Fitting a Minibinder to a Basic, Partly Hydrophobic Site on a DUF3368 Protein

A surface that mixes exposed hydrocarbon with positive charge poses two problems at once. A partner must cover the nonpolar side chains, yet leave the neighbouring lysines and arginines with water or polar partners. Such a site, formed by leucines, a methionine and a phenylalanine beside several basic residues, occurred on the target studied here, a DUF3368 domain-containing protein from an unclassified Synechococcus.

Target sequence, possibly one domain of the protein: MPVMIDYDKLHGKLSMSKLLSIEPAPLRKLLKAGLRRGASPQELNVVIVDQFKWSPDSEEARRLLGHLKDIGWLVFEQERWKTHF

Starting 92-residue minibinder: ARELLARLSEEEREALAFYEKLSRKSPRIGRRLRGAAVRFLRQLRTTPKDDEEERREIRQSFYVEMLDAMDDEEDEEAAAKKKKKKKKKKKQ

Predicted structure:
């Protein structure tokens, strides 16, 4: 079952309400991994494989992570990916 | 309680509003998260308002607890379906 991302809904500033209601669940779990201390590249790759069933090197994974970085929801700092509000 | 709520930031009030929404949808989640909600408010009460870094950590901890509760309920539902399927196959 392929994971489908509605990129038109991924815009603006991330908020508590938006994060808790984000669909699909794999995306919500990815953003959860970036909370608090965040996720190492290896930890984030595990979420991609386990939840999305994508290779970390796939076009799908690169597009999603690139988009989330572009809109400021994921930021790479101190060798970890962090979810920013 | 009302006085404390008036002193919370918009983001902190939003977190409580979402907790209340989850509790109305699932009393089970609400009961699970009650301790986390109390801890959230207690920590904010004892943290200076201008200590944004610590207040952010307190908010994110509560977010993680709410997300964990949602994920665990989904996992329990999936496990229950598997157990019913396995029990049905065993009887056949």
């Amino acid at each position: 079952m392929p994971v489908m991302i509605d990129y038109d809904k991924l815009h603006g500033k991330l908020s508590m309400s938006k994060l808790l209601s984000i669909e699909p669940a794999p995306l919500r779990k990815l953003l959860k991994a970036g909370l608090r201390r965040g996720a190492s590249p290896q930890e984030l790759n595990v979420v991609i494989v386990d939840q999305f069933k994508w290779s970390p090197d796939s076009e799908e994974a690169r597009r999603l992570l690139g988009h989330l970085k572009d809109i400021g929801w994921l930021v790479f700092e101190q060798e970890r990916w962090k979810t920013h509000f | 309680a009302r006085e404390l709520l008036a002193r919370l930031s918009e983001e902190e009030r939003e977190a409580l509003a979402f907790y209340e929404k989850l509790s109305r949808k699932s009393p089970r989640i609400g009961r699970r998260l009650r301790g986390a909600a109390v801890r959230f408010l207690r920590q904010l009460r004892t943290t200076p308002k201008d200590d944004e870094e610590e207040r952010r950590e307190i908010r994110q901890s509560f977010y993680v607890e709410m997300l964990d509760a949602m994920d665990d309920e989904e996992d329990e539902e999936a496990a229950a379906k598997k157990k019913k399927k396995k029990k049905k196959k065993k009887k056949q």

Every structure and binding outcome below was computed, and none was measured.

At the outset, the binder's fourth helix supplied most of the interface. Its Y63, V64, M66, L67 and M70 covered nonpolar surface, while D68, D71 and E74 formed salt bridges with target R28 and K32. From the second helix, F18 reached target L20. All mutations were in the binder, and each mutant was built from and compared with the incumbent, the best design up to that point.

1. A1E+M70V was a poorer predicted binder than the starting design. Position 1, in a loop, made no lasting contact either way. M70 had lain against target L20 and R28, whereas the shorter valine only grazed R28. That lost reach may have mattered in this setting, although the two mutations were not separated.

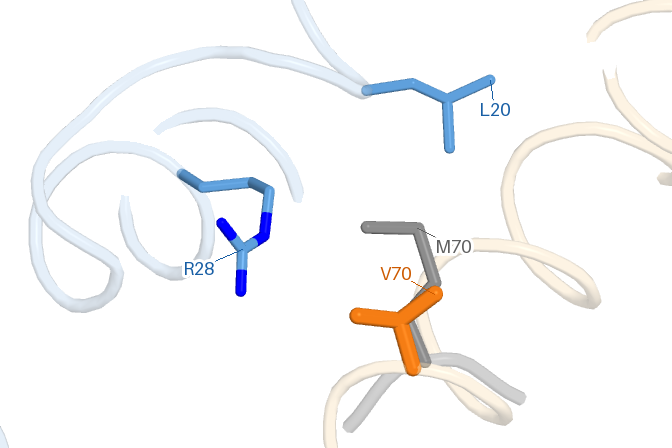
M70V near target L20 and R28, with the old side chain gray, the new one orange and target residues blue, as in all the close-ups. Each close-up shows one of several predicted models, with close polar atoms joined by dashes; the text counts only contacts that most of the models share.

2. With F18I+L67Q, the modelled interaction got weaker. I18 added target M16 and S17 to its L20 contact. L67 had nestled among target L19, L20, R28 and K32; glutamine lost L19 and hydrogen-bonded to the R28 backbone. Binder D71 also lost its salt bridge to R28. Placing an amide in a hydrophobic niche was a plausible cost.

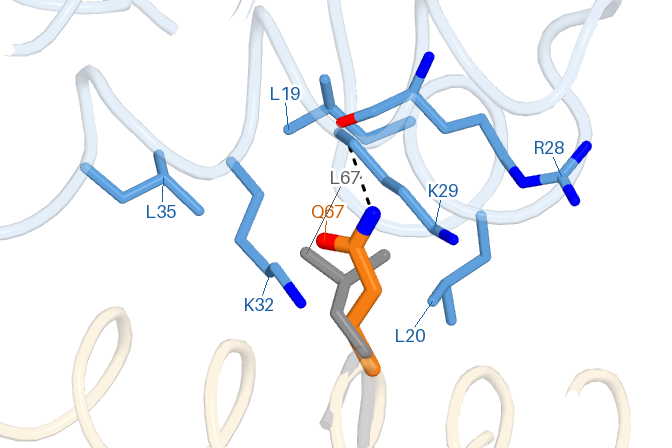
L67Q among target L19, L20, R28 and K32.

3. V64I left predicted binding essentially unchanged, and the incumbent stayed. Isoleucine met target L35 and R36 just as valine had. Small gains elsewhere came with the loss of binder Q60's contacts to those same residues, so the extra carbon apparently bought nothing overall.

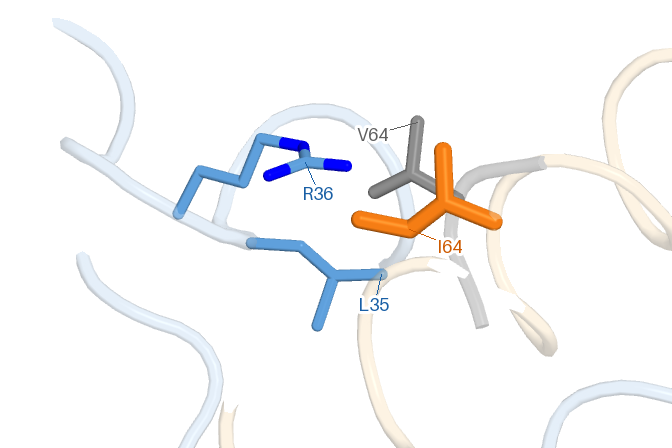
V64I beside target L35 and R36.

4. E14Y+D71Y underperformed severely in silico. The complex could no longer be modelled reliably, so no new contacts could be read. E14, in the second helix, had only brushed target S15 and M16, but D71 had paired with both target R28 and K32. Exchanging that carboxylate for a bulky neutral ring was the likelier cause.

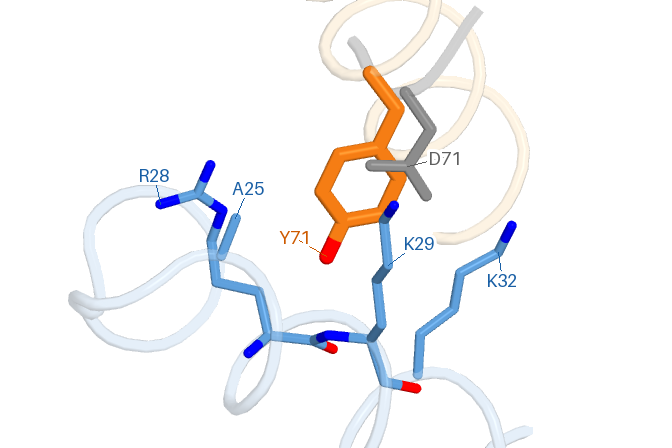
D71Y near target R28, K29 and K32.

5. The predicted effect of E14Y+A15V was negative. Y14 merely skimmed target S17, and V15 lost alanine's faint contact with target M16, so neither added useful hydrophobic contact. Because Y14 here still allowed a defined complex, the preceding collapse probably owed more to D71Y.

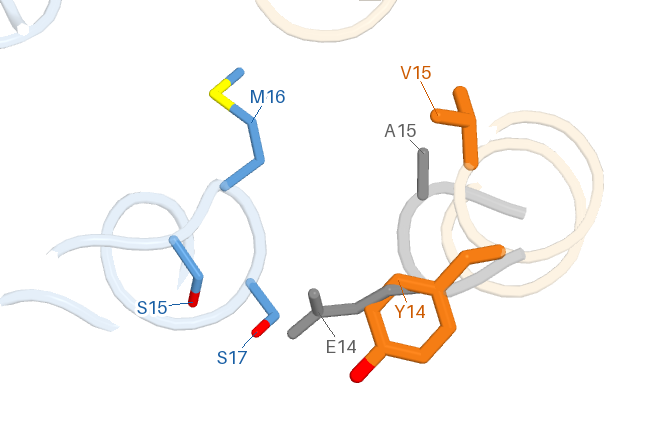
E14Y+A15V near target S15, M16 and S17.

6. E14L+D68E was less likely to bind, by the model. L14 made only a glancing contact with target S17. D68 had formed a salt bridge with target K32, which the longer glutamate scarcely reached. Conserving the charge did not conserve the geometry, and this may have contributed.

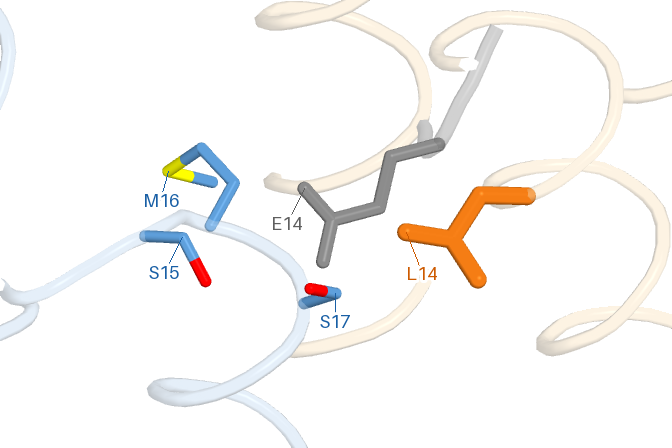
E14L near target S15, M16 and S17.

7. E14H+L67Y was a much poorer predicted binder and gave no trustworthy arrangement of the two chains. E14 had been peripheral, whereas L67 had occupied the niche between target L19, L20, R28 and K32. A rigid tyrosine ring may have been too large there, though histidine's share was unknown.

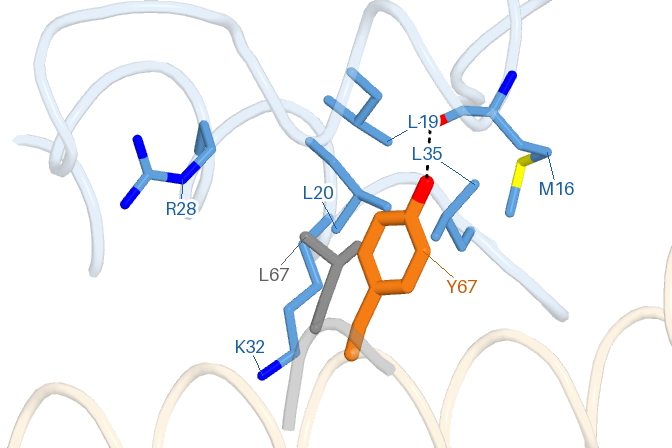
L67Y among target L19, L20, R28 and K32.

8. E14S+Y63R weakened the modelled interaction. S14 made no persistent contact. R63 still lay against target M16 and F85, as tyrosine had, but binder Q60 lost its hydrogen bond to the target R36 backbone. A long cationic side chain probably suited this nonpolar patch on a basic surface poorly.

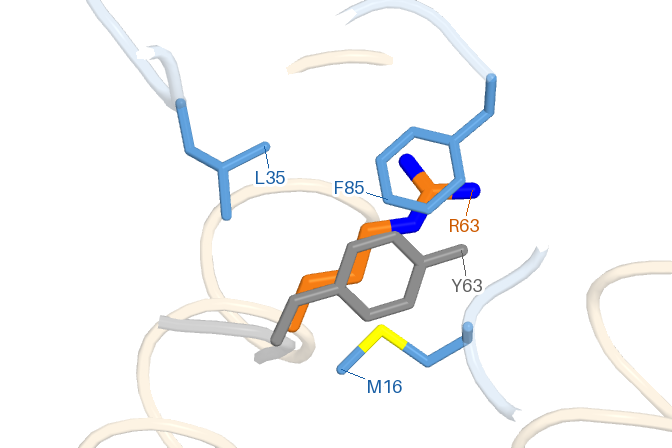
Y63R near target M16, L35 and F85.

9. Y63V outperformed the incumbent in silico and replaced it. Valine kept tyrosine's contacts with target M16 and F85 and added L19 and L20. Binder E11 and E14 gained hydrogen bonds to the target's M16 backbone and S17, respectively, although M70 left target L20. A smaller residue thus touched more of the target, perhaps because removing the ring let the helix settle closer.

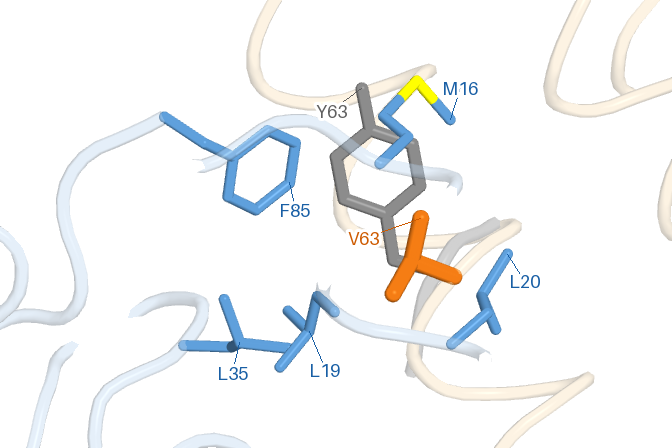
Y63V among target M16, L19, L20 and F85.

10. F18Q+Q60D was a far better predicted binder and became the incumbent. Q18 spread across target M16, S17 and L20, where phenylalanine had met only L20. D60 kept the contact with target L35 and the hydrogen bond to the R36 backbone, and exchanged F85 for further contact with R36. Binder E57 and R59 picked up target R36 and F85, respectively. A carboxylate beside arginine and a flexible amide near serine both made chemical sense, but neither could be credited alone.

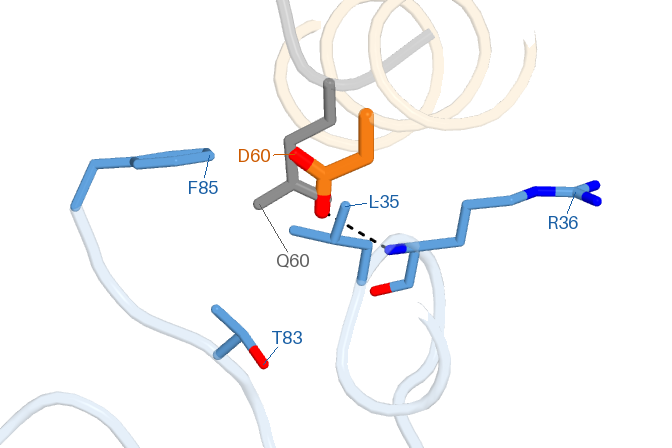
Q60D near target L35, R36 and F85.

11. S61I+V63T made little predicted difference and was not retained. I61 replaced serine's hydrogen bond to target R36 with nonpolar contact. T63 touched target M16 and L35, as V63 by then did. Threonine shares valine's branched shape, suggesting that compactness mattered more at 63 than a purely hydrocarbon side chain.

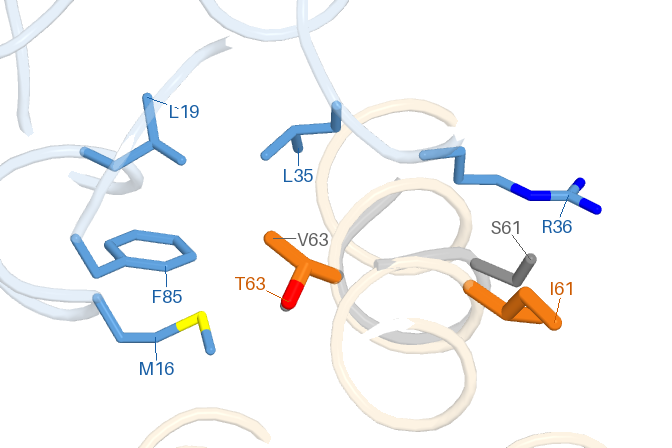
S61I+V63T near target M16, L35 and R36.

12. E57D+L67M performed about like the incumbent in silico, displacing nothing. D57 gave up glutamate's salt bridge with target R36 but formed one with R37. M67 kept target L19, L20 and K32 and added R28. Flexible, nonpolar methionine appeared to fit the niche, unlike glutamine or tyrosine in the earlier pairs.

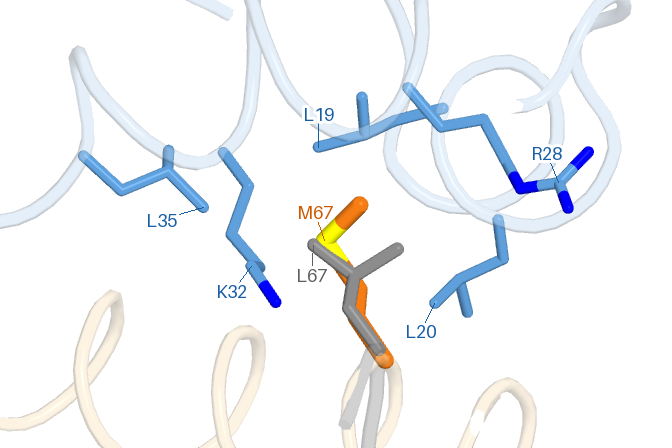
L67M among target L19, L20, R28 and K32.

13. The predicted effect of S61T was neutral, so serine remained. Both side chains offered a hydroxyl that hydrogen-bonded to target R36, and the added methyl group made no new contact.

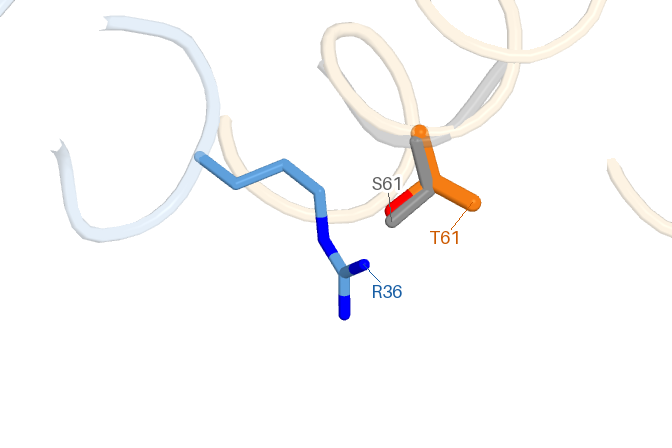
S61T beside target R36.

14. With M70V+E74Q, the modelled interaction got stronger, and both mutations were carried forward. E74 had formed a salt bridge with target R28 but sat close to the like-charged target E23; neutral Q74 hydrogen-bonded to both. V70 only grazed target L20 and R28, and binder D71 lost its bridge to target K32. Relief of repulsion was the likelier benefit, since M70V had featured in the poorer first mutant, though on a different background.

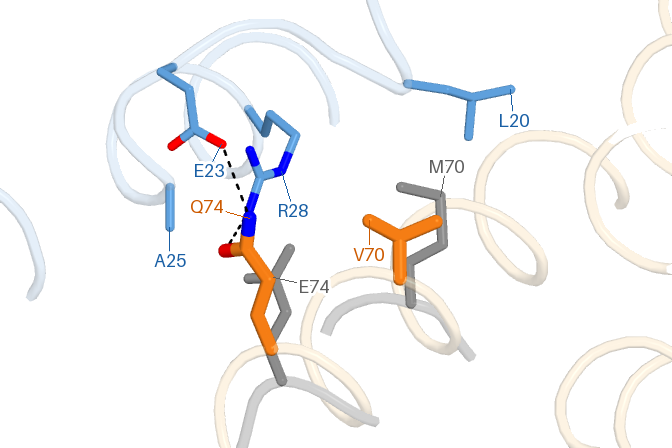
M70V+E74Q near target L20, E23 and R28.

15. E54G+E57Y was about as likely to bind, by the model, and was set aside. Position 54 stayed clear of the target. Tyrosine lost E57's salt bridge to target R37 but lay against both R36 and R37. Aromatic contact with the arginines may have offset the missing charge.

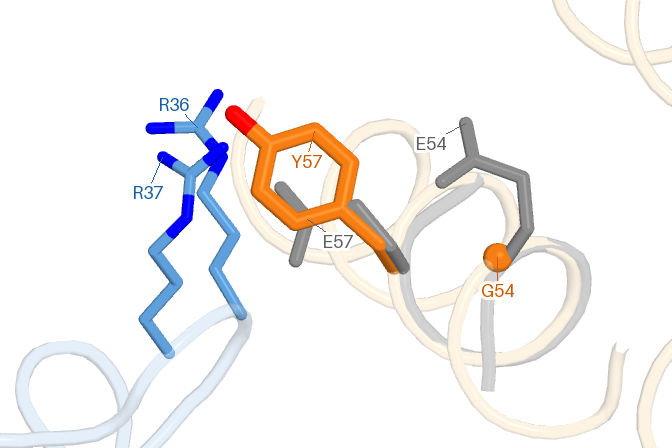
E54G+E57Y near target R36 and R37.

16. R56K produced no appreciable change in predicted binding, and the incumbent stood. Arginine had made no regular contact, while lysine hydrogen-bonded to the target R36 backbone. An exposed hydrogen bond competes with water, which could explain the lack of gain.

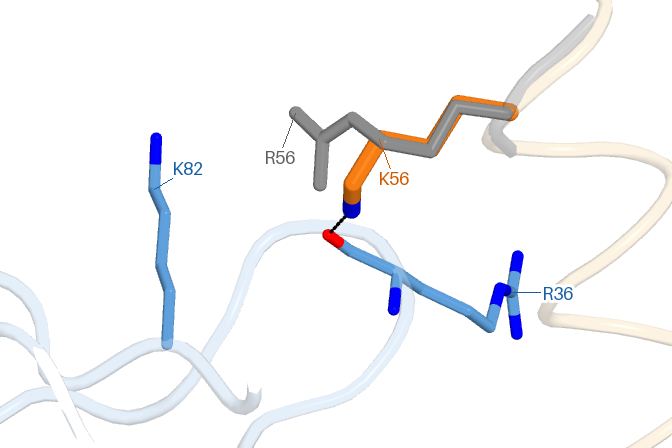
R56K near target R36 and K82.

17. A15W underperformed in silico and was discarded. Tryptophan kept alanine's contact with target M16 and reached F85, but binder R59 lost both those partners and E14 lost M16. Despite some gains elsewhere, the large ring seemed to displace useful neighbours, in keeping with the poorer result for the mutant containing A15V.

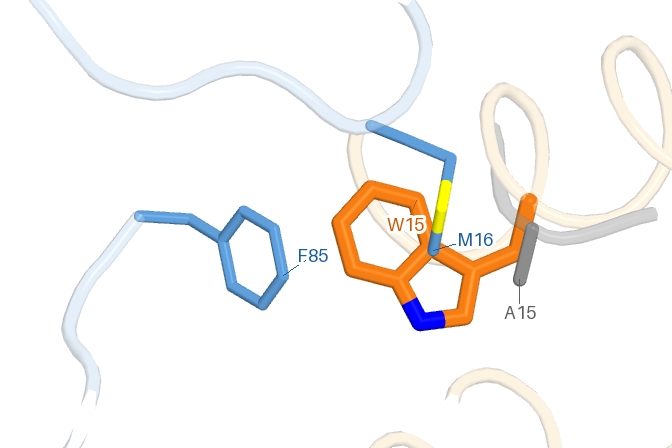
A15W beside target M16 and F85.

18. E52T+S61T was neither a better nor a poorer predicted binder, and was not adopted. Position 52 had no stable contact before or after, and T61 again preserved serine's hydrogen bond to target R36.

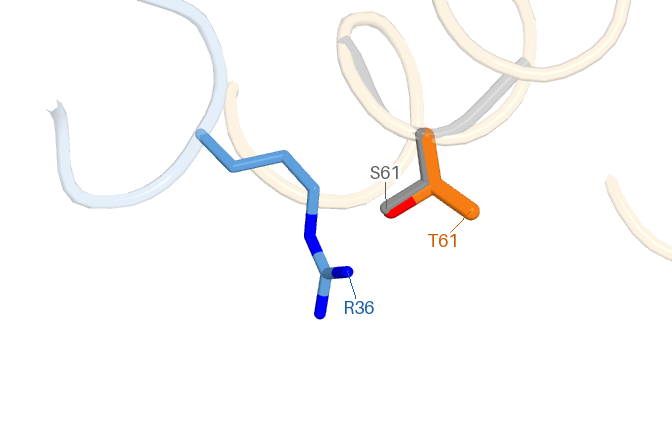
S61T beside target R36 in the E52T+S61T mutant.

19. V64A left the modelled interaction about as strong, and valine was kept. Alanine retained target K32 but lost L35 and R36. The contacts did not explain this tolerance, though with the earlier V64I result it suggested that side-chain size mattered little here.

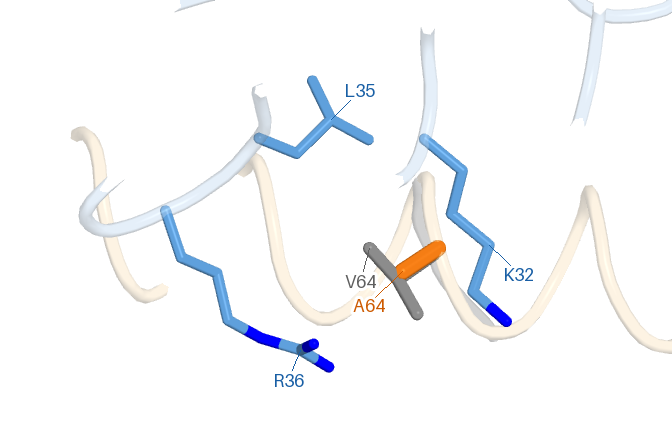
V64A near target K32, L35 and R36.

The best design overall was the mutant from step 14, carrying F18Q+Q60D+Y63V+M70V+E74Q. It was a far better predicted binder than the starting design, and its interface was modelled with confidence.

Final sequence: ARELLARLSEEEREALAQYEKLSRKSPRIGRRLRGAAVRFLRQLRTTPKDDEEERREIRDSFVVEMLDAVDDEQDEEAAAKKKKKKKKKKKQ

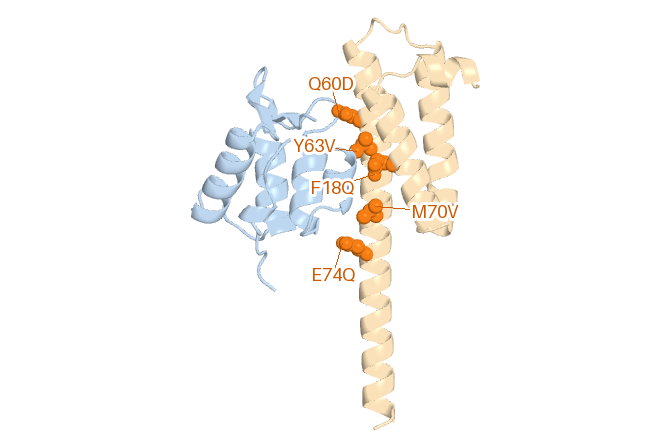
The whole final complex, with the target pale blue, the binder pale orange and side chains that differ from the start as orange spheres.

For this target, the predictions favored a closely fitted helix with modestly sized side chains over the hydrophobic patch. Binder position 67, facing target L19, L20, R28 and K32, suited leucine or methionine. Position 63, against target M16 and L35, suited valine and apparently tolerated threonine. M66 covered target L20, while the second helix met target M16 with a small alanine at 15 and spanned M16, S17 and L20 with glutamine at 18.

Around this core, the predictions favored aspartates at binder positions 60, 68 and 71, facing target R36, K32 and R28, respectively, and a neutral amide at 74, where target E23 adjoined R28. These preferences, like those at 18 and 67, rested on paired mutations. Binder positions 56, 57, 61 and 64 tolerated the substitutions tried.

The model disfavored a large ring at binder position 15 and preferred valine to tyrosine at 63. With less certainty, it argued against glutamine or tyrosine at 67, arginine at 63, lengthening D68, and replacing the charge of D71 with an aromatic ring.